User: A lysine near the end of a target helix sits in the middle of this binding site. The target is an HTH luxR-type domain-containing protein from a Phycisphaerae bacterium, and the binder is a nanobody.

Target sequence: MDQSMPMFTDREWDGLAGSIPLSARQFDISRCLFRGLGDKQIAQELGISMSTVRTHMSRLFDKAGTQDRVGYILFLTNHFLDECRKQGCPHRQ

Starting nanobody: EVQLVESGGGLVQAGGSLRLSCVASGITVSLNTLAWYRQPPGNERDWVATISPRRIGGADSVKGRFTVSRDNAKNTLYLQMNSLEPEDTATYYCWDYNSKIWGQGTLVTVSS

Structure prediction before any mutation:
């Protein structure tokens, strides 16, 4: 149960969408990445080709200034943790 | 306190060039991830380009025409814009991902 829980709740994702200038599609990709989905699974989830997924991911990493999906996950997690520290920890969900 | 101040905008003919500057204080440009965004009239802010210690990237719409760079001694971020087109008309903003601070923006108008 707990090991399958998403890293961020829907409310936490909504908060991130309001504070980081990422597009709705970029947040969709980010949600998939945080679920541990691979490129094929993301393509199926979003109804797009694998090559389109890879293009979106490359653009996302370019936008975030990160080298790969691990770097991007850390980027977004650090952003969330920074907001949490300013507003109080632990999580508010 | 983090502050970002853009300059260099103006009116330019299609095909022309401009260089925008973003002077930073309260952060070290070479250690942070910074980006240029633009807001066309009546539209949302769109990502233009990002520079970090590890990666430089730009939006497909400006790829090959715009180059982001920095001058560490002046603590300044630049956007070199070449082969400007009327659709590049927008207010250009500097953004620091860590502090989540926007600059005030600088207007670029590209006439045909």

How do they meet?

Reply: Every structure and ranking here is computed, and none comes from experiment. Numbering runs sequentially along each chain, without an antibody scheme. That lysine, the target's Lys63, touches binder Trp47, Thr50 and Tyr97. CDR2 follows the adjoining target loop, Gly65 to Gln67, while CDR3 reaches the target's Phe75, His79, Asp82 and Glu83.

User: Binder Ser52, in CDR2, rests against the target's Gly65 and hydrogen-bonds to its backbone. What does Ser52Glu do?

Reply: The candidate ranks far lower than the start, and no reliable binding arrangement emerges. Serine probably fits a tight spot against the target backbone, where a longer, charged side chain has no room.

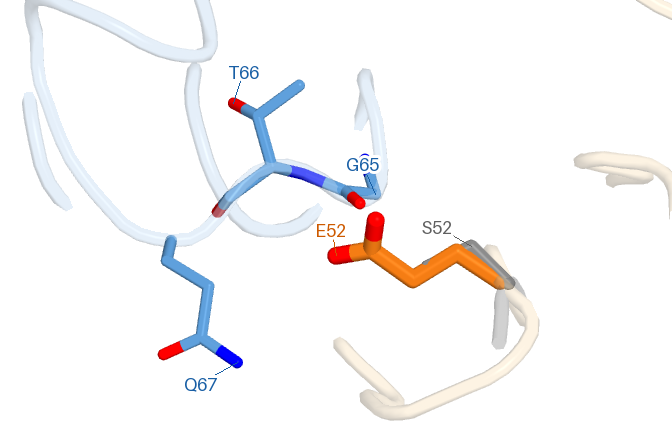
Ser52Glu overlaid on the starting pose near Gly65, Thr66 and Gln67, with the old side chain gray, the new one orange and target residues blue. Dashes in these pictures mark polar contacts in a single prediction; the text goes by what most predictions agree on, which may be fewer bonds.

User: Gly57, also in CDR2, only grazes the target's Asp62. How about Gly57Arg?

Reply: It ranks about level with the start. Arginine forms a salt bridge with Asp62, and binder Arg55 gains contact with the target's Gln67. However, Ser52 loses its hold on Gly65 and binder Arg54 stops packing against Gln67, so gains and losses may cancel.

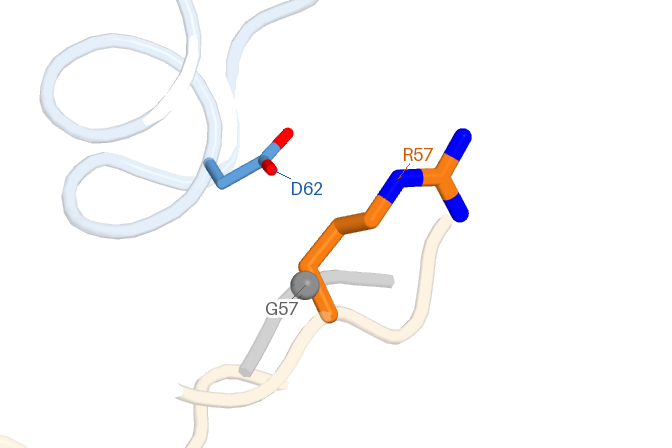
Gly57Arg beside the target's Asp62.

User: Thr50 in CDR2 touches the target's Lys63 and hydrogen-bonds to its backbone. And Thr50Ile?

Reply: That ranks far lower, with no dependable model of the complex. Isoleucine keeps threonine's branching but is bulkier and lacks the hydroxyl, so it likely crowds the backbone while depriving it of a polar partner.

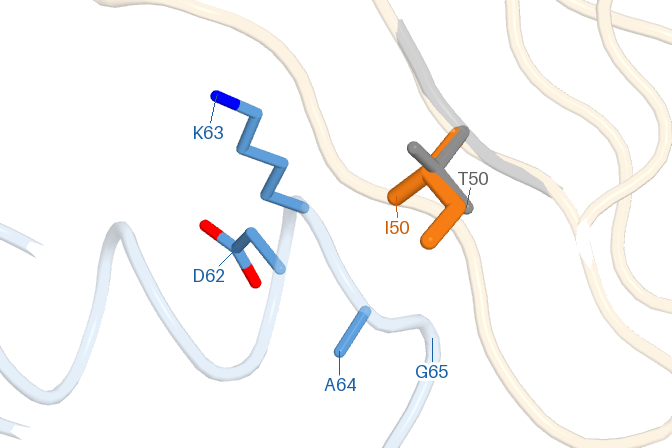
Thr50Ile overlaid on the starting pose, with target residues Asp62 to Gly65.

User: Back at Gly57, with its faint touch on the target's Asp62, what about Gly57His?

Reply: This candidate ranks lower, and its placement is too uncertain to read contacts from. A rigid ring may be harder to accommodate than arginine's flexible chain.

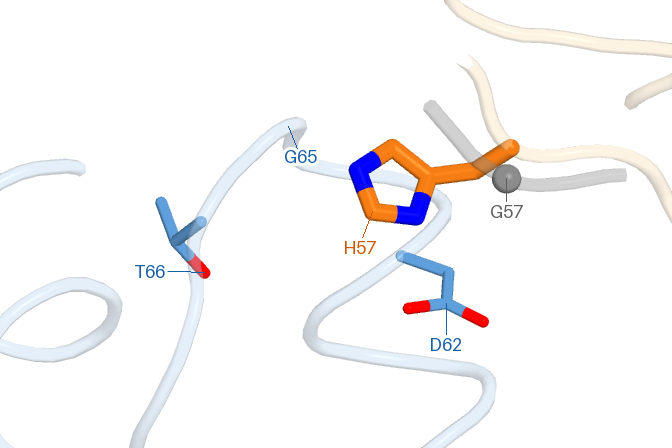
Gly57His with the target's Asp62, Gly65 and Thr66.

User: In CDR3, Tyr97 lies against the target's Phe75 and hydrogen-bonds to the Lys63 backbone. How does Tyr97Glu fare?

Reply: The ranking is essentially unchanged. Glutamate still touches Phe75 but drops the hydrogen bond, which suggests that neither tyrosine's ring nor that bond is indispensable.

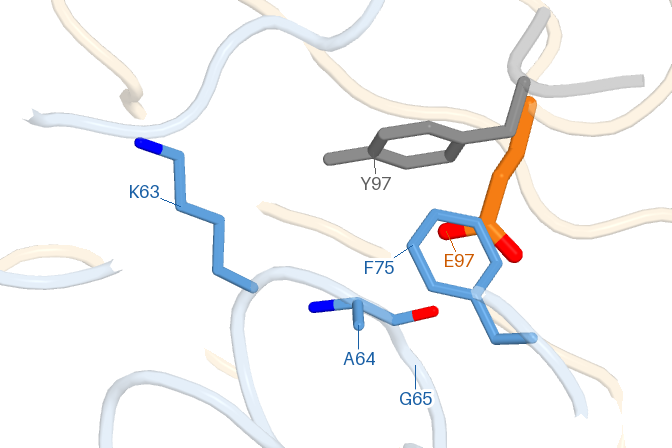
Tyr97Glu with the target's Lys63, Ala64, Gly65 and Phe75.

User: Further along CDR3, Asn98 brushes the target's Asp82. Lys100 touches His79 and forms salt bridges with Asp82 and Glu83, close to the target's like-charged Lys86. What about Asn98Arg+Lys100Arg?

Reply: The pair ranks much the same as the start. Arg98 hardly reaches Asp82. Arg100 keeps His79 and the Glu83 bridge and adds contact with the target's Ser19, but loses the Asp82 bridge. The extra positive charge seems to find no new partner.

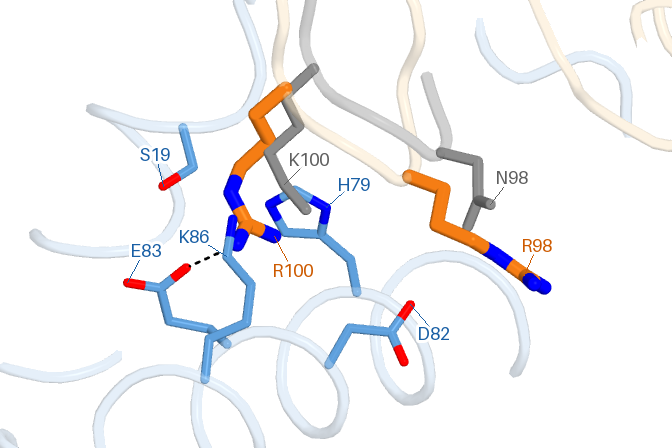
Asn98Arg+Lys100Arg with the target's Ser19, His79, Asp82, Glu83 and Lys86.

User: What if Ser52, hydrogen-bonded to the target's Gly65 backbone, takes the edit Ser52Asp?

Reply: It ranks far lower and yields no trustworthy complex. Even a short acid fails here, plausibly because a carboxylate cannot replace a hydroxyl as a hydrogen-bond donor and is costly to bury.

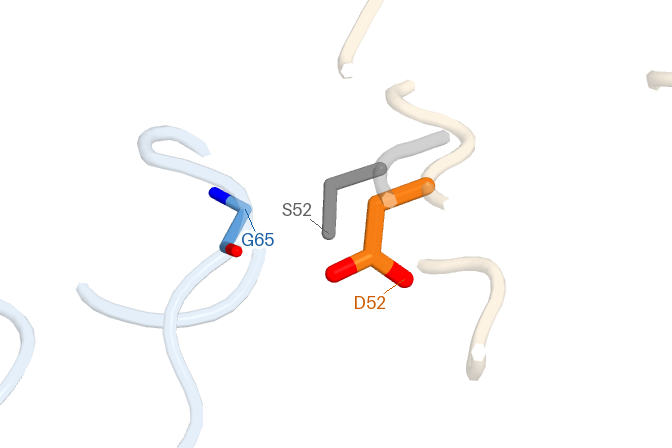
Ser52Asp beside the target's Gly65.

User: And Tyr97Pro, at the residue touching the target's Phe75 and Lys63 backbone?

Reply: The candidate ranks far lower, without a settled binding position. Since glutamate is tolerated, losing the aromatic ring is an unlikely explanation. Proline more probably distorts CDR3 by restricting its backbone.

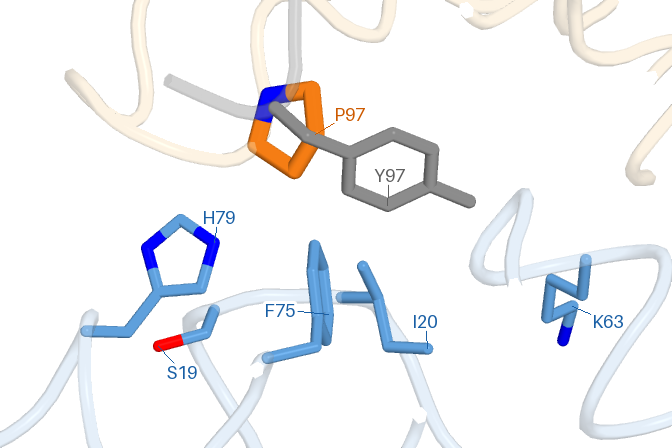
Tyr97Pro with the target's Ser19, Ile20, Lys63, Phe75 and His79.

User: Arg55 in CDR2 lies across the target's Phe61, Asp62, Gly65 and Thr66. It forms a salt bridge with Asp62 and hydrogen-bonds to the Thr66 and Gln67 backbone. What does Arg55Lys do?

Reply: It ranks higher and becomes the best design so far. Lysine keeps the salt bridge and the Thr66 bond and now packs against Gln67, giving up Phe61 and the Gln67 bond. Its slimmer tip may suit the loop better, though the contacts alone do not explain the gain.

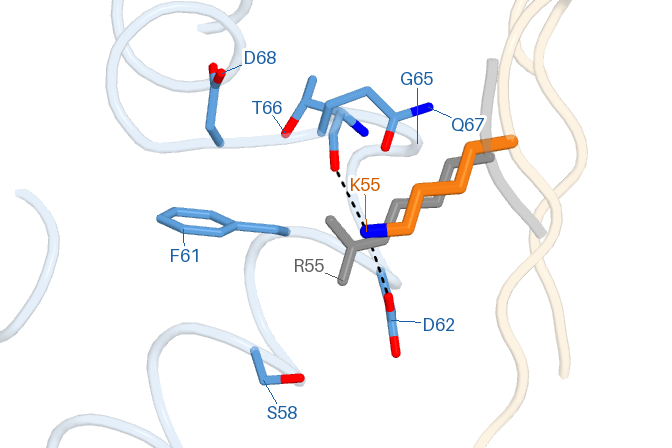
Arg55Lys with the target's Ser58, Phe61, Asp62 and Gly65 to Asp68.

User: With Lys55 carried forward, take Ser52Arg+Lys100Arg. The serine holds the target's Gly65, and the lysine meets His79, Asp82 and Glu83.

Reply: Together they rank far lower than the best design so far, and the binder finds no convincing placement. The edits are not tested separately, but Arg100 is tolerated in the earlier pair and other Ser52 replacements fare badly, so crowding at position 52 is the likelier cause.

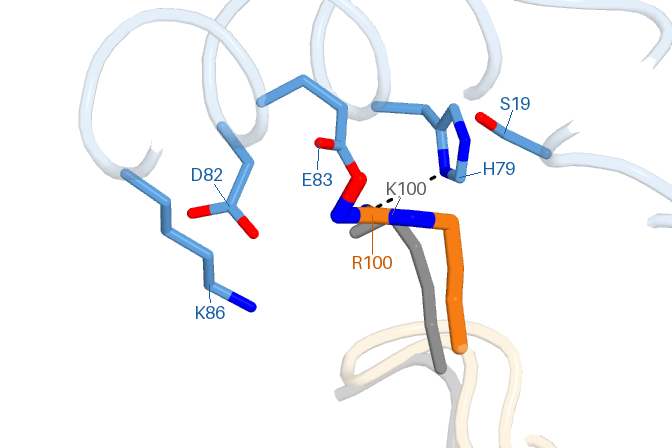
The Lys100Arg edit with the target's Ser19, His79, Asp82, Glu83 and Lys86.

User: Lys55 pairs with the target's Asp62 and runs along Gly65 to Gln67, bonding to the Thr66 backbone. How about Lys55Thr?

Reply: That one ranks lower. Threonine hydrogen-bonds to the Gly65 backbone and touches Gln67, but loses Asp62 and Thr66. Binder Arg54 also loses its backbone hydrogen bond to Gln67. The position appears to need both reach and positive charge, which lysine and arginine supply.

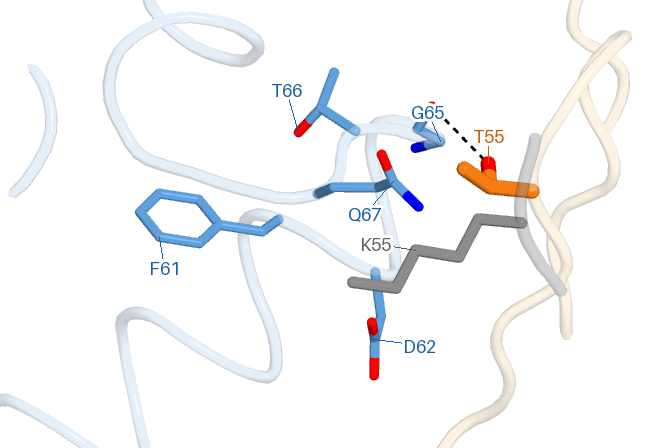
Lys55Thr with the target's Phe61, Asp62, Gly65, Thr66 and Gln67.

User: Lys100 touches the target's His79 and bridges to Asp82 and Glu83. What happens with Lys100Asn?

Reply: The candidate ranks lower. Asparagine retains only the His79 contact. The lost salt bridges probably outweigh any relief from the repulsion of the target's Lys86.

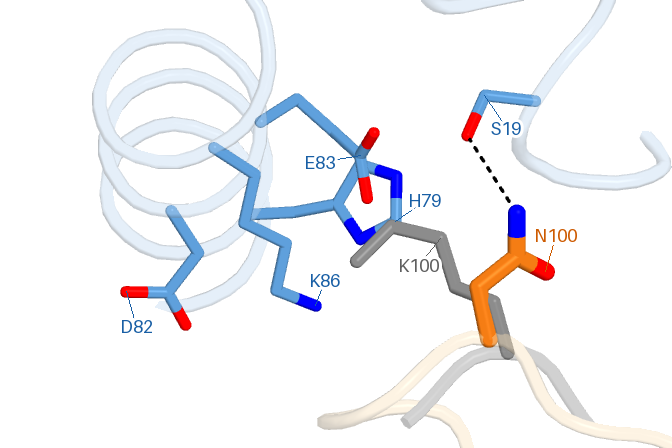
Lys100Asn with the target's Ser19, His79, Asp82, Glu83 and Lys86.

User: In the best design so far, Tyr97 touches the target's Pro21 as well as Phe75 and bonds to the Lys63 backbone. And Tyr97Trp?

Reply: This ranks higher and is carried forward with Lys55. Tryptophan keeps those interactions and also packs against the target's Ile20, Leu22 and Lys63. Binder Trp95 and Lys100 gain contact with Ile20, and Lys100 hydrogen-bonds to His79 while easing away from Glu83. The larger ring likely fills a hydrophobic patch that tyrosine and glutamate leave underused.

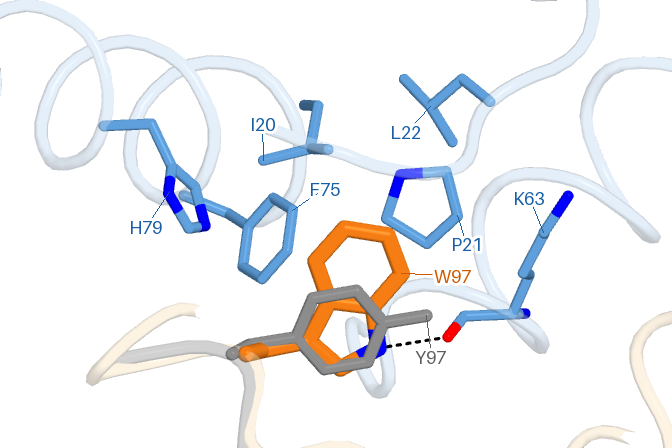
Tyr97Trp with the target's Ile20, Pro21, Leu22, Lys63, Phe75 and His79.

User: Nearby in CDR3, Trp95 rests on the target's Ile20 and Pro21. What about Trp95Arg?

Reply: It ranks far lower. Arginine touches Ile20 and hydrogen-bonds to the target backbone at Ser19 and Ile20, but leaves Pro21. So does Trp97, while binder Tyr37 shifts its hydrogen bond from Pro21 to Ile20, and Lys55 loses contact with Gly65. New polar bonds apparently cannot replace aromatic cover over this nonpolar loop.

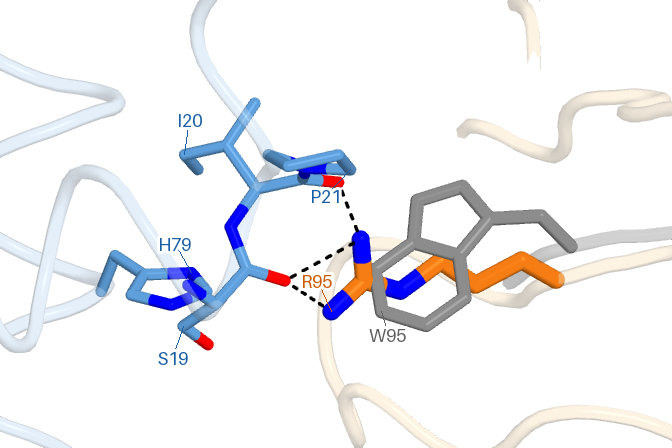
Trp95Arg with the target's Ser19, Ile20, Pro21 and His79.

User: Gly57 still only skims the target's Asp62. How does Gly57His do alongside Lys55 and Trp97?

Reply: Here it ranks lower than the best design so far. Histidine packs against Asp62 and hydrogen-bonds to it, and Trp97 gains the target's Ala64. But Lys55 loses its Asp62 salt bridge and its Gly65 contact, suggesting that histidine displaces a more useful partner.

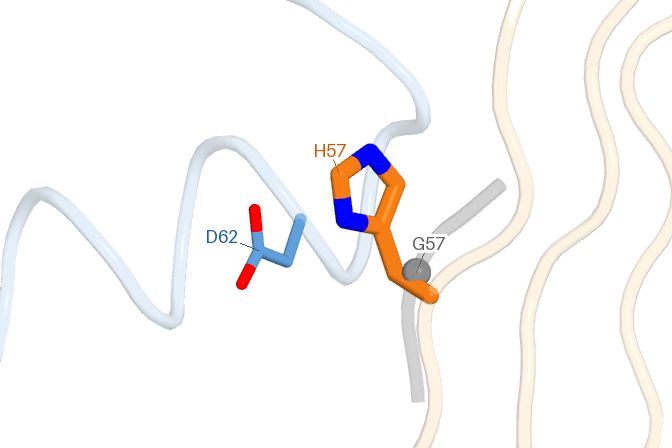
Gly57His beside the target's Asp62.

User: In CDR2, Pro53 has no lasting contact with the target, and Arg54 now just brushes Gln67. What does Pro53Arg+Arg54Glu give?

Reply: The pair ranks higher and becomes the best design so far. Glu54 packs against the target's Gln67 and hydrogen-bonds to it through the binder's backbone, while Arg53 makes no steady contact. Arg54 makes that same bond in the starting design, so the gain may reflect loop shape more than charge. Neither edit can be credited alone.

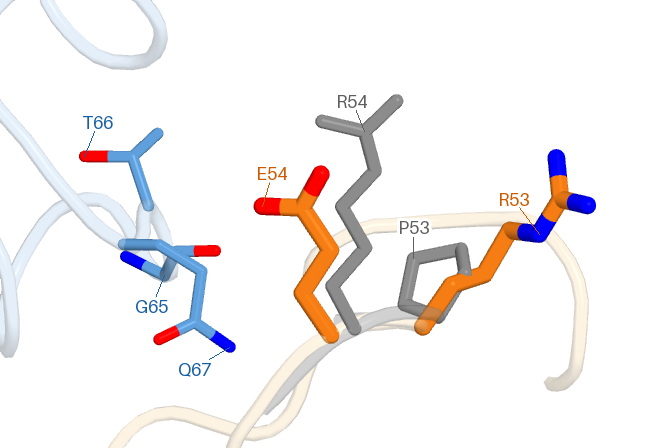
Pro53Arg+Arg54Glu with the target's Gly65, Thr66 and Gln67.

User: With that pair kept, Gly57 remains at the fringe of the target's Asp62. What does Gly57His do in this setting?

Reply: The candidate ranks far lower. Histidine again touches and hydrogen-bonds to Asp62, and Trp97 gains Ala64, but Ser52 lets go of Gly65 and Glu54 loses its bond to Gln67. The ring may push CDR2 off the target loop. Arginine also dislodges Ser52 without a net penalty, perhaps because its salt bridge compensates.

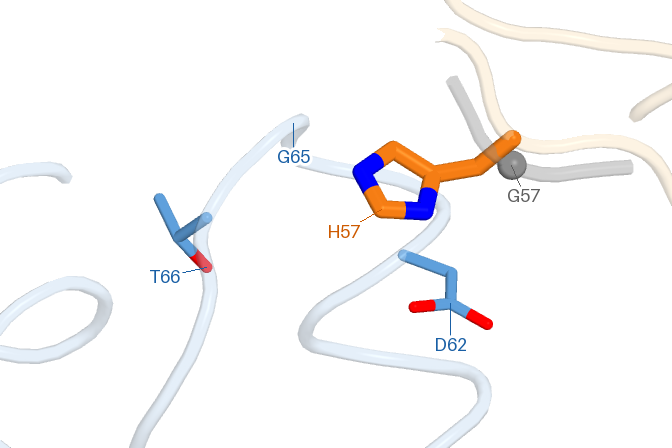
Gly57His with the target's Asp62, Gly65 and Thr66.

User: Which design is best overall?

Reply: The one carrying Pro53Arg+Arg54Glu+Arg55Lys+Tyr97Trp. It ranks far higher than the start and has a confidently predicted interface, although whether it really binds is unknown.

Final nanobody: EVQLVESGGGLVQAGGSLRLSCVASGITVSLNTLAWYRQPPGNERDWVATISREKIGGADSVKGRFTVSRDNAKNTLYLQMNSLEPEDTATYYCWDWNSKIWGQGTLVTVSS

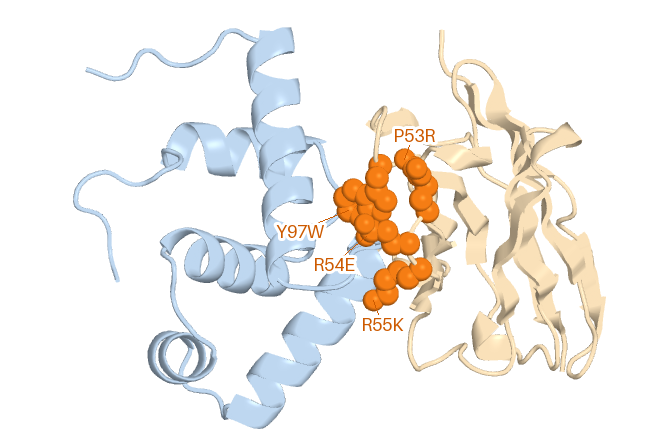
The whole final complex, with the target pale blue, the binder pale orange and the side chains that differ from the start as orange spheres.

User: What does this target want from a binder?

Reply: The predictions favor aromatic cover over the target's Ile20, Pro21, Leu22 and Phe75, supplied by tryptophans at binder positions 95 and 97. Along the target backbone from Lys63 to Gly65, they favor small hydroxyl side chains, Thr50 and Ser52, with the binder's backbone at position 54 meeting Gln67.

The acidic patches call for long, positive side chains: lysine at binder position 55 for the target's Asp62, and lysine at 100, or possibly arginine, for the Asp82 and Glu83 patch. In the model, framework residues Tyr37 and Trp102 also touch the target's Pro21, Trp47 lies against Asp62 and Lys63, and Asp60 pairs with Arg59, though no edit tests them.

On the binder, the predictions argue against isoleucine at 50, larger or charged residues at 52, short neutral ones at 55 and 100, histidine at 57, arginine at 95 and proline at 97. They favor added contacts that leave the neighboring ones intact.